The target was a TfoX/Sxy family protein from Hyphomonadaceae.

Target sequence: MTKQDNPFHTYVEDLFANLGRIRIRKMFGGAGVYSGEDMFALIDQDQIYVKSDDALKADLVDEGGQPFEWTNPNTGKTITMSYVSLPVNALDDRDEASGWARKALDVAVQARRAKVKSPRRTTF

Its site was mostly helical and comprised the stretches from Phe8 to Leu15, Val61 to Gln66 and Val88 to Glu96, where hydrophobic side chains lay among many acidic ones. The binder was an antibody Fv, numbered here sequentially along each chain.

Starting design: VH: EVQLVESGGGVVQPGRSLRLSCAASGFTISDYPMHWVRQAPGRGLEWVAVIFRFFALPHYVDSVKGRFTISRDNSKNTLYLQMNSLRAEDTAVYFCASDPSRGRIDFYYWGQGTLVTVSS VL: DIQMTQSPSSLSASVGDRVTITCRASQSISKKLNWYQQKPGKAPNLLIFAATKLQSGVPSRFSGSGSGTEFTLTISSLQPEDFAAYYCLQIHQLPLTFGQGTRLEIK

Binder residues are labeled heavy-chain or light-chain, and unlabeled residues belong to the target. All structures and mutational effects were inferred from computational predictions rather than measured. Each variant was compared with the reference, the best design up to that point.

## Variant 1: heavy-chain R53K

Heavy-chain R53K increased predicted affinity and was carried forward. In CDR-H2, the arginine had formed a salt bridge with Asp92 but lay near the positively charged Arg94. Lysine lost both the bridge and the like-charge contact, while keeping the packing and a backbone hydrogen bond to Asp92. In CDR-H3, heavy-chain Arg104 gained packing against Asn89 and a salt bridge with Glu96, and heavy-chain Ile105 gained a backbone hydrogen bond to Asn89. Reduced repulsion and a better-seated CDR-H3 may both have contributed.

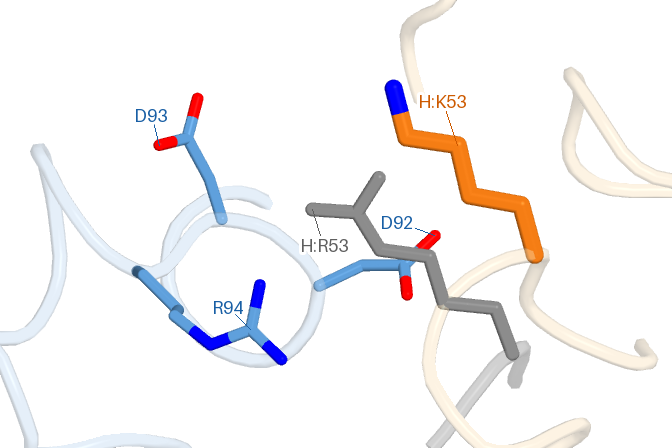
Heavy-chain R53K is shown near Asp92 and Arg94, with the old side chain gray, the new one orange and target residues blue. Each close-up shows one of several predicted models, with close polar atoms joined by dashes; the discussion ignores those that don't recur across predictions.

## Variant 2: heavy-chain F52G + L57G

Heavy-chain F52G + L57G was computed to be strongly unfavorable. These CDR-H2 side chains had rested against Asp92 and Tyr11, respectively, and without them the binder could not be placed reliably. Glycine removes packing surface and loosens the backbone, either of which could explain the result, although the two mutations were not separated.

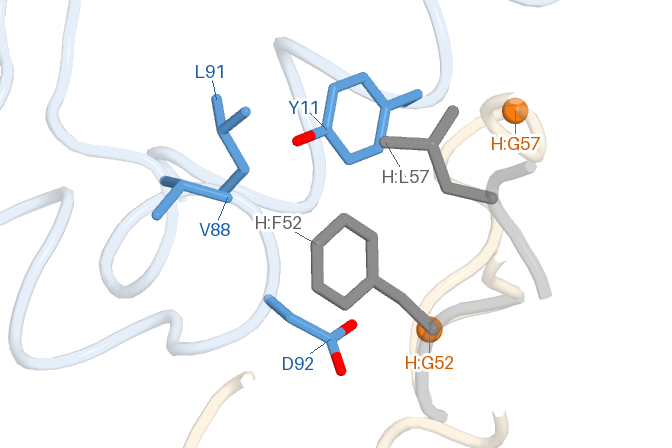
Heavy-chain F52G + L57G is shown with Tyr11, Val88, Leu91 and Asp92.

## Variant 3: light-chain K32H

Light-chain K32H ranked better and became the reference. The CDR-L1 lysine had engaged Glu63 through packing, a salt bridge and a hydrogen bond to its backbone. Histidine kept only the packing, but light-chain Ser30 now met Asp62, and heavy-chain Ile105 settled against Asn89. A closer fit elsewhere apparently outweighed the salt bridge, an interaction that is often worth little when exposed to water.

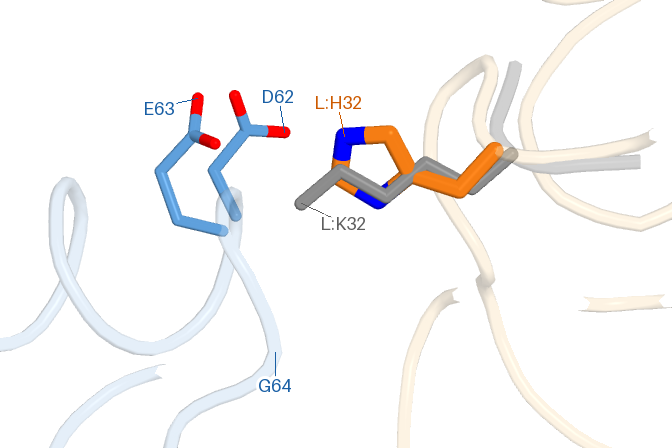
Light-chain K32H is shown beside Asp62, Glu63 and Gly64.

## Variant 4: heavy-chain I105P + light-chain S30Y

Heavy-chain I105P + light-chain S30Y sharply decreased predicted affinity. The isoleucine had packed against Val88 and Asn89, with a backbone hydrogen bond to the latter, while the serine had hydrogen-bonded to Asp62. No dependable binding geometry emerged for the variant. Proline lacks an amide hydrogen and constrains its loop, and tyrosine needs much more room than serine, so either could have been responsible.

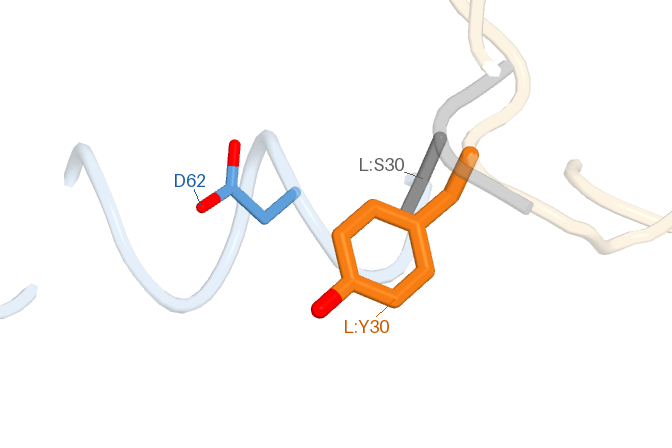
Light-chain S30Y is shown next to Asp62.

## Variant 5: heavy-chain P58T

Heavy-chain P58T left predicted affinity about the same and was not retained. Neither residue at this CDR-H2 position made a persistent contact with the target, consistent with a minor role in recognition.

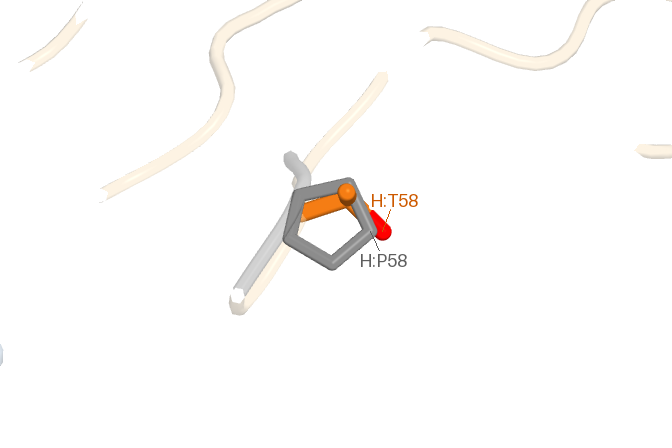
Heavy-chain P58T is shown with no target residue near enough to draw.

## Variant 6: light-chain L94V

Light-chain L94V, in CDR-L3, was expected to reduce affinity. Both side chains touched Val88, but the shorter, β-branched valine may have fitted it less closely. Elsewhere, heavy-chain Phe54 lost contact with Asp14, and a new hydrogen bond from light-chain His92 to the Val61 backbone evidently did not compensate.

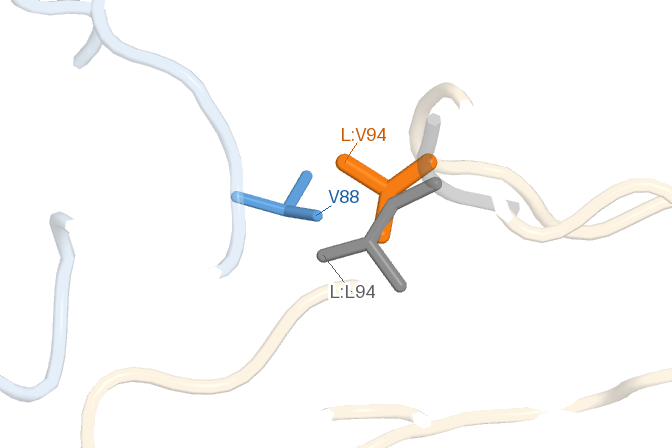
Light-chain L94V is shown beside Val88.

## Variant 7: heavy-chain I105T

Heavy-chain I105T ranked worse. Isoleucine had contacted both Val88 and Asn89, whereas threonine held no lasting contact. The neighboring heavy-chain Arg104 also lost Asn89 and its salt bridge with Glu96, and heavy-chain Phe54 exchanged Asp14 for Asp93. This suggested that isoleucine anchored CDR-H3 in a way that a smaller, polar residue could not.

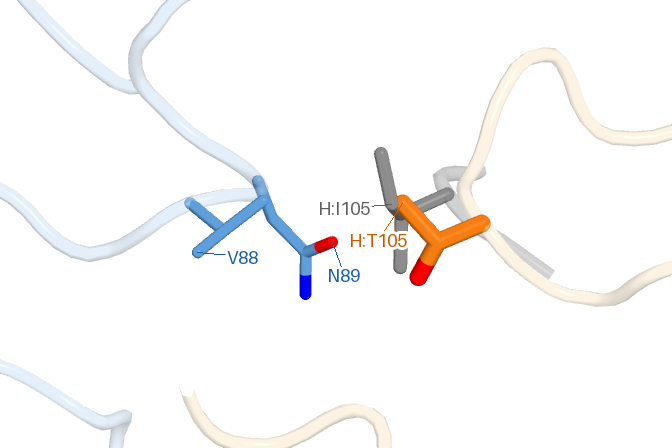
Heavy-chain I105T is shown with Val88 and Asn89.

## Variant 8: heavy-chain F54V

Heavy-chain F54V was computed to be roughly neutral, and the reference stood. The CDR-H2 phenylalanine had touched Tyr11, Asp14, Leu15, Asp92 and Arg94, while valine kept only the packing and backbone hydrogen bond at Asp92. Heavy-chain Lys53 also lost its packing against Asp92, and heavy-chain Ile105 lost its hold on Asn89. However, heavy-chain Phe55 gained contacts with Leu15 and Asp92, including a backbone hydrogen bond, which may have offset these losses.

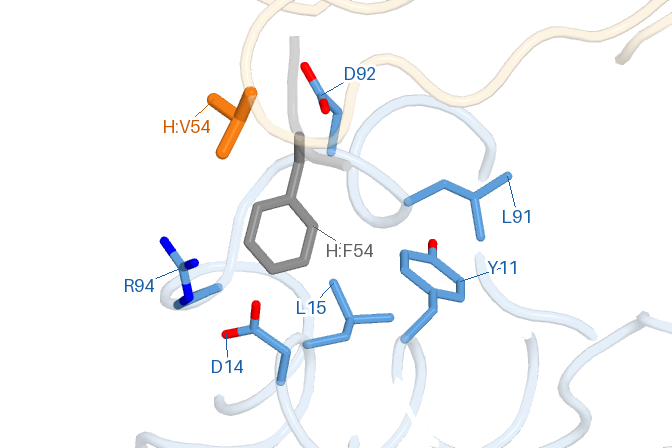
Heavy-chain F54V is shown among Tyr11, Asp14, Leu15, Asp92 and Arg94.

## Variant 9: heavy-chain F52M + F54L

Heavy-chain F52M + F54L was expected to enhance affinity, and both mutations entered the reference. Methionine retained contact with Asp92 but gave up Leu91. Leucine kept Tyr11, Asp92, Arg94 and the backbone hydrogen bond, but no longer reached Asp14 or Leu15. The contacts alone did not explain the gain. Flexible aliphatic chains may have fitted more easily than two rings, but neither mutation could be credited separately.

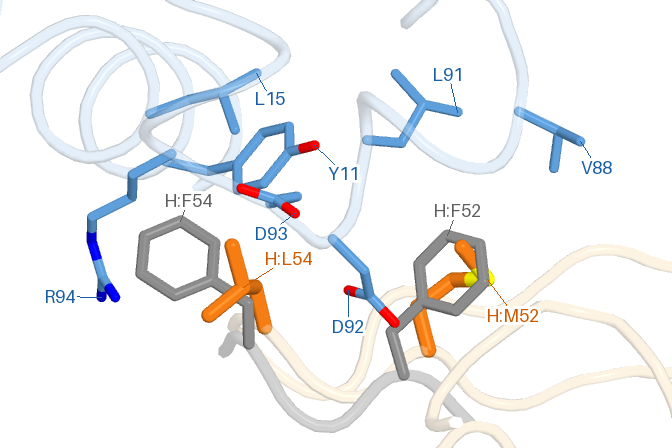
Heavy-chain F52M + F54L is shown with Tyr11, Leu15, Leu91, Asp92 and Arg94.

## Variant 10: light-chain L96F

Light-chain L96F ranked about level with the reference and was not adopted. The CDR-L3 leucine had made no consistent target contact, whereas the larger phenylalanine reached Val88. That residue already touched heavy-chain Ile105 and light-chain Leu94, so further coverage may have offered little.

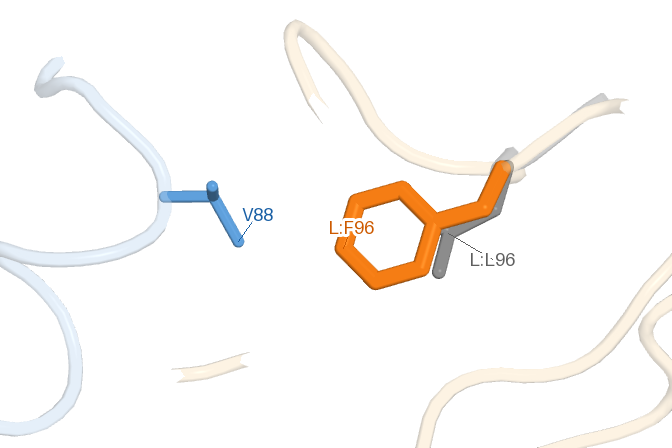
Light-chain L96F is shown near Val88.

## Variant 11: heavy-chain F55W

With heavy-chain F55W, predicted affinity was essentially unchanged, and phenylalanine stayed. Both rings lay against Thr10, Tyr11 and Asp14, and tryptophan added a hydrogen bond to Asp14. The cost of removing water from the two polar groups may have canceled the benefit of pairing them.

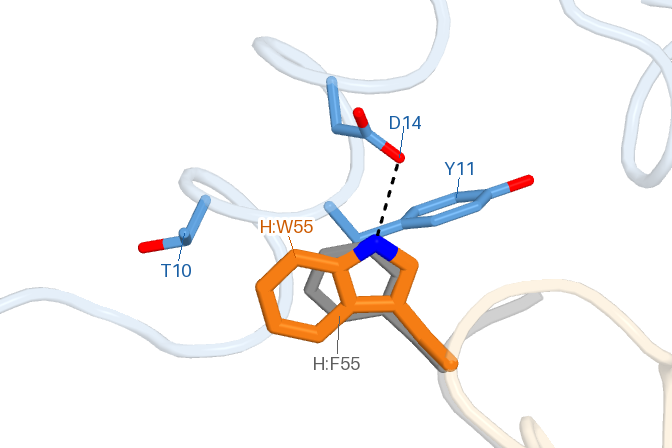
Heavy-chain F55W is shown beside Thr10, Tyr11 and Asp14.

## Variant 12: heavy-chain F55P

Heavy-chain F55P was computed to be unfavorable. Where phenylalanine had spanned Thr10, Tyr11 and Asp14, proline only grazed Tyr11. Together with the tolerance of tryptophan, this suggested that the helix face needed a broad side chain, although proline may also have distorted CDR-H2.

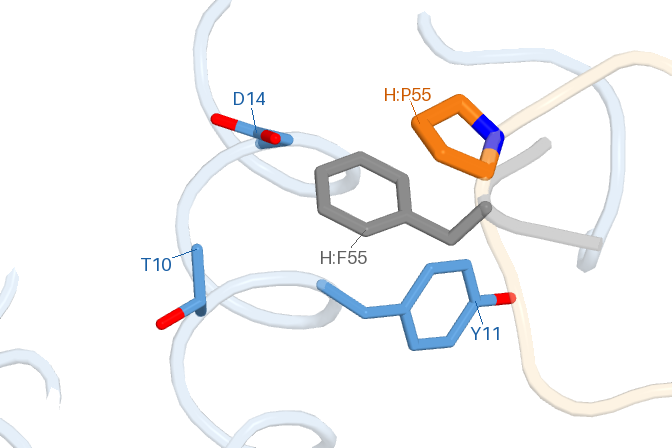
Heavy-chain F55P is shown with Thr10, Tyr11 and Asp14.

## Variant 13: heavy-chain I105L + light-chain L94G

Heavy-chain I105L + light-chain L94G ranked far worse. The new heavy-chain leucine still met Val88 but lost the packing and backbone hydrogen bond at Asn89. In the light chain, glycine scarcely reached Val88, against which leucine had packed. Weakening both loops around the same patch probably caused the decline, though each mutation's share remained unknown.

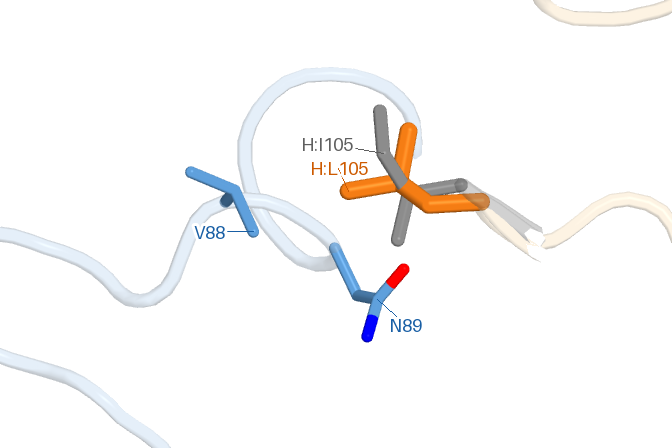
Heavy-chain I105L is shown next to Val88 and Asn89.

## Variant 14: heavy-chain L54Y + light-chain Q93S

Heavy-chain L54Y + light-chain Q93S was expected to reduce affinity greatly. Tyrosine kept the leucine's contacts, reached Asp14 and Leu15, and added hydrogen bonds to Asp14 and Arg94. In CDR-L3, serine lost the glutamine's hydrogen bond to the Gly64 backbone and most of its packing against Gly64 and Gln66. Heavy-chain Ile105 also stopped packing against Asn89. The cause could have been the shortened light-chain side chain, the cost of accommodating tyrosine, or both.

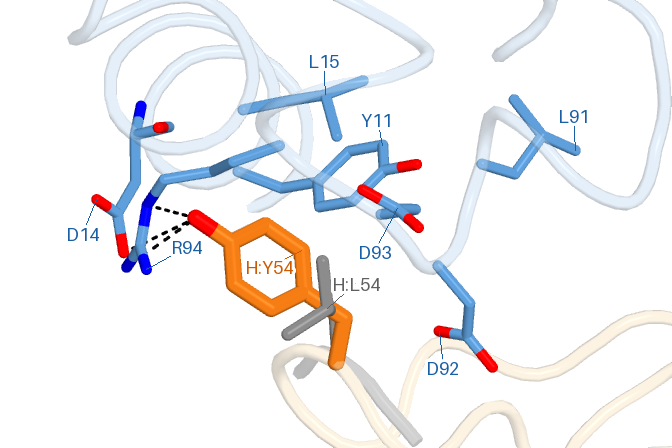
Heavy-chain L54Y is shown among Tyr11, Asp14, Leu15, Asp92 and Arg94.

## Variant 15: light-chain Q93W + L94F

Light-chain Q93W + L94F had little effect on predicted affinity and was set aside. Tryptophan gave up Gly64 but kept Gln66 and extended across Ser85, Pro87 and Val88, while phenylalanine maintained the leucine's contact with Val88. Light-chain His92 lost Glu63. The broader packing may have balanced the interactions that disappeared.

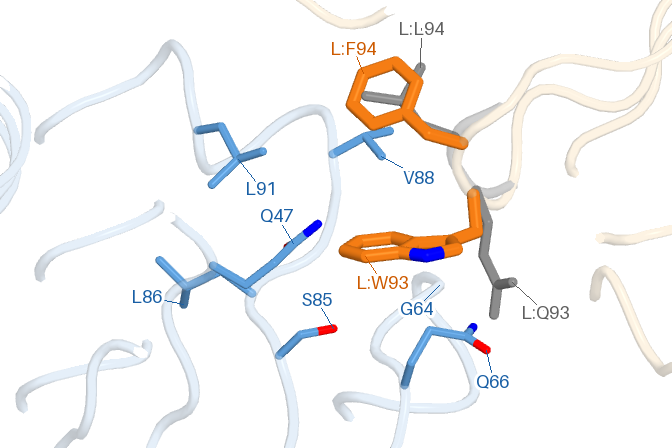
Light-chain Q93W + L94F is shown with Gly64, Gln66, Ser85 and Val88.

## Variant 16: light-chain L94F

Light-chain L94F alone ranked about the same as the reference, which was kept. Phenylalanine covered Val88 as leucine had, but heavy-chain Ile105 lost its own contact with that residue, suggesting an exchange of packing. Comparison with variant 15 implied that light-chain Q93W was also near neutral, at least beside this phenylalanine.

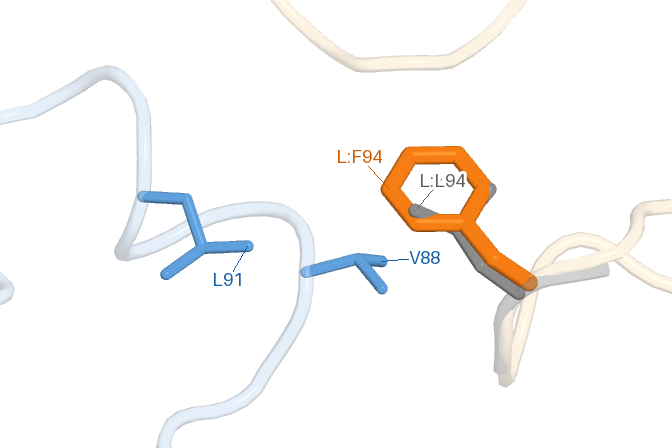
Light-chain L94F is shown near Val88 and Leu91.

## Variant 17: heavy-chain P33A

Heavy-chain P33A, in CDR-H1, decreased predicted affinity. Both residues merely brushed Asp92, but heavy-chain Arg104 lost its salt bridge with Glu96, and heavy-chain Ile105 lost its packing against Asn89. The rigid proline may therefore have acted indirectly, by helping to position CDR-H3.

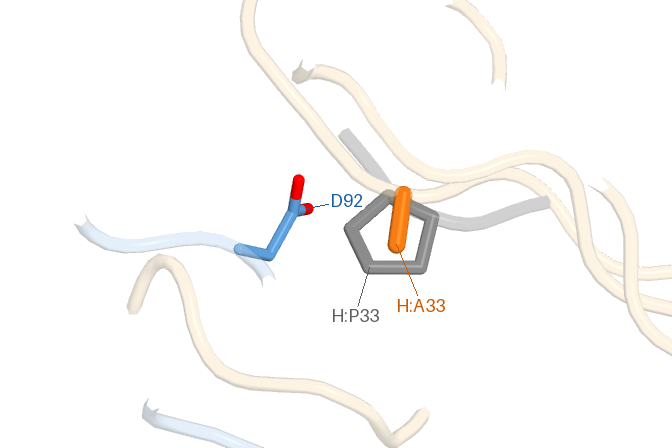
Heavy-chain P33A is shown beside Asp92.

## The resulting design

The best design was variant 9, which carried heavy-chain F52M + R53K + F54L and light-chain K32H. It ranked far better than the starting design, and its interface was predicted with confidence.

Final design: VH: EVQLVESGGGVVQPGRSLRLSCAASGFTISDYPMHWVRQAPGRGLEWVAVIMKLFALPHYVDSVKGRFTISRDNSKNTLYLQMNSLRAEDTAVYFCASDPSRGRIDFYYWGQGTLVTVSS VL: DIQMTQSPSSLSASVGDRVTITCRASQSISKHLNWYQQKPGKAPNLLIFAATKLQSGVPSRFSGSGSGTEFTLTISSLQPEDFAAYYCLQIHQLPLTFGQGTRLEIK

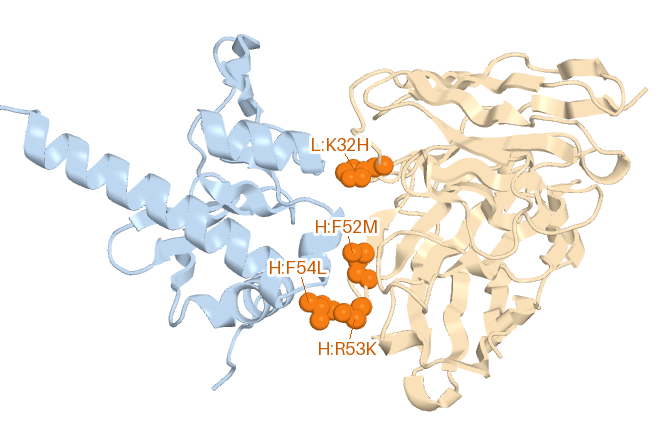
The final complex is shown with the target pale blue, the binder pale orange and side chains that differ from the start as orange spheres.

The predictions favored a binder that held all three stretches of the site through packing and backbone hydrogen bonds. In CDR-H2, they favored heavy-chain Lys53 and the pair Met52 and Leu54 around Asp92, an aromatic ring at heavy-chain position 55 across Thr10, Tyr11 and Asp14, and retention of heavy-chain Leu57 against Phe8 and Tyr11. Around Val88 and Asn89, they favored heavy-chain Ile105 and a hydrophobic residue as large as leucine or phenylalanine at light-chain position 94, with heavy-chain Pro33 apparently supporting the bridge from heavy-chain Arg104 to Glu96. Light-chain Ser30, His32, His92 and Gln93 covered Val61 to Gln66, where histidine at light-chain position 32 was preferred to lysine despite the acidic surface.

The changes to avoid, by these predictions, were replacing heavy-chain Pro33 or Ile105, shrinking light-chain Leu94, putting glycine or proline at the hydrophobic contact positions, and combining heavy-chain L54Y with light-chain Q93S. Extra bulk or extra hydrogen bonds did not in themselves raise predicted affinity, which tended to be highest when CDR-H2 lay against Tyr11 and Asp92 and CDR-H3 remained seated on Val88 and Asn89.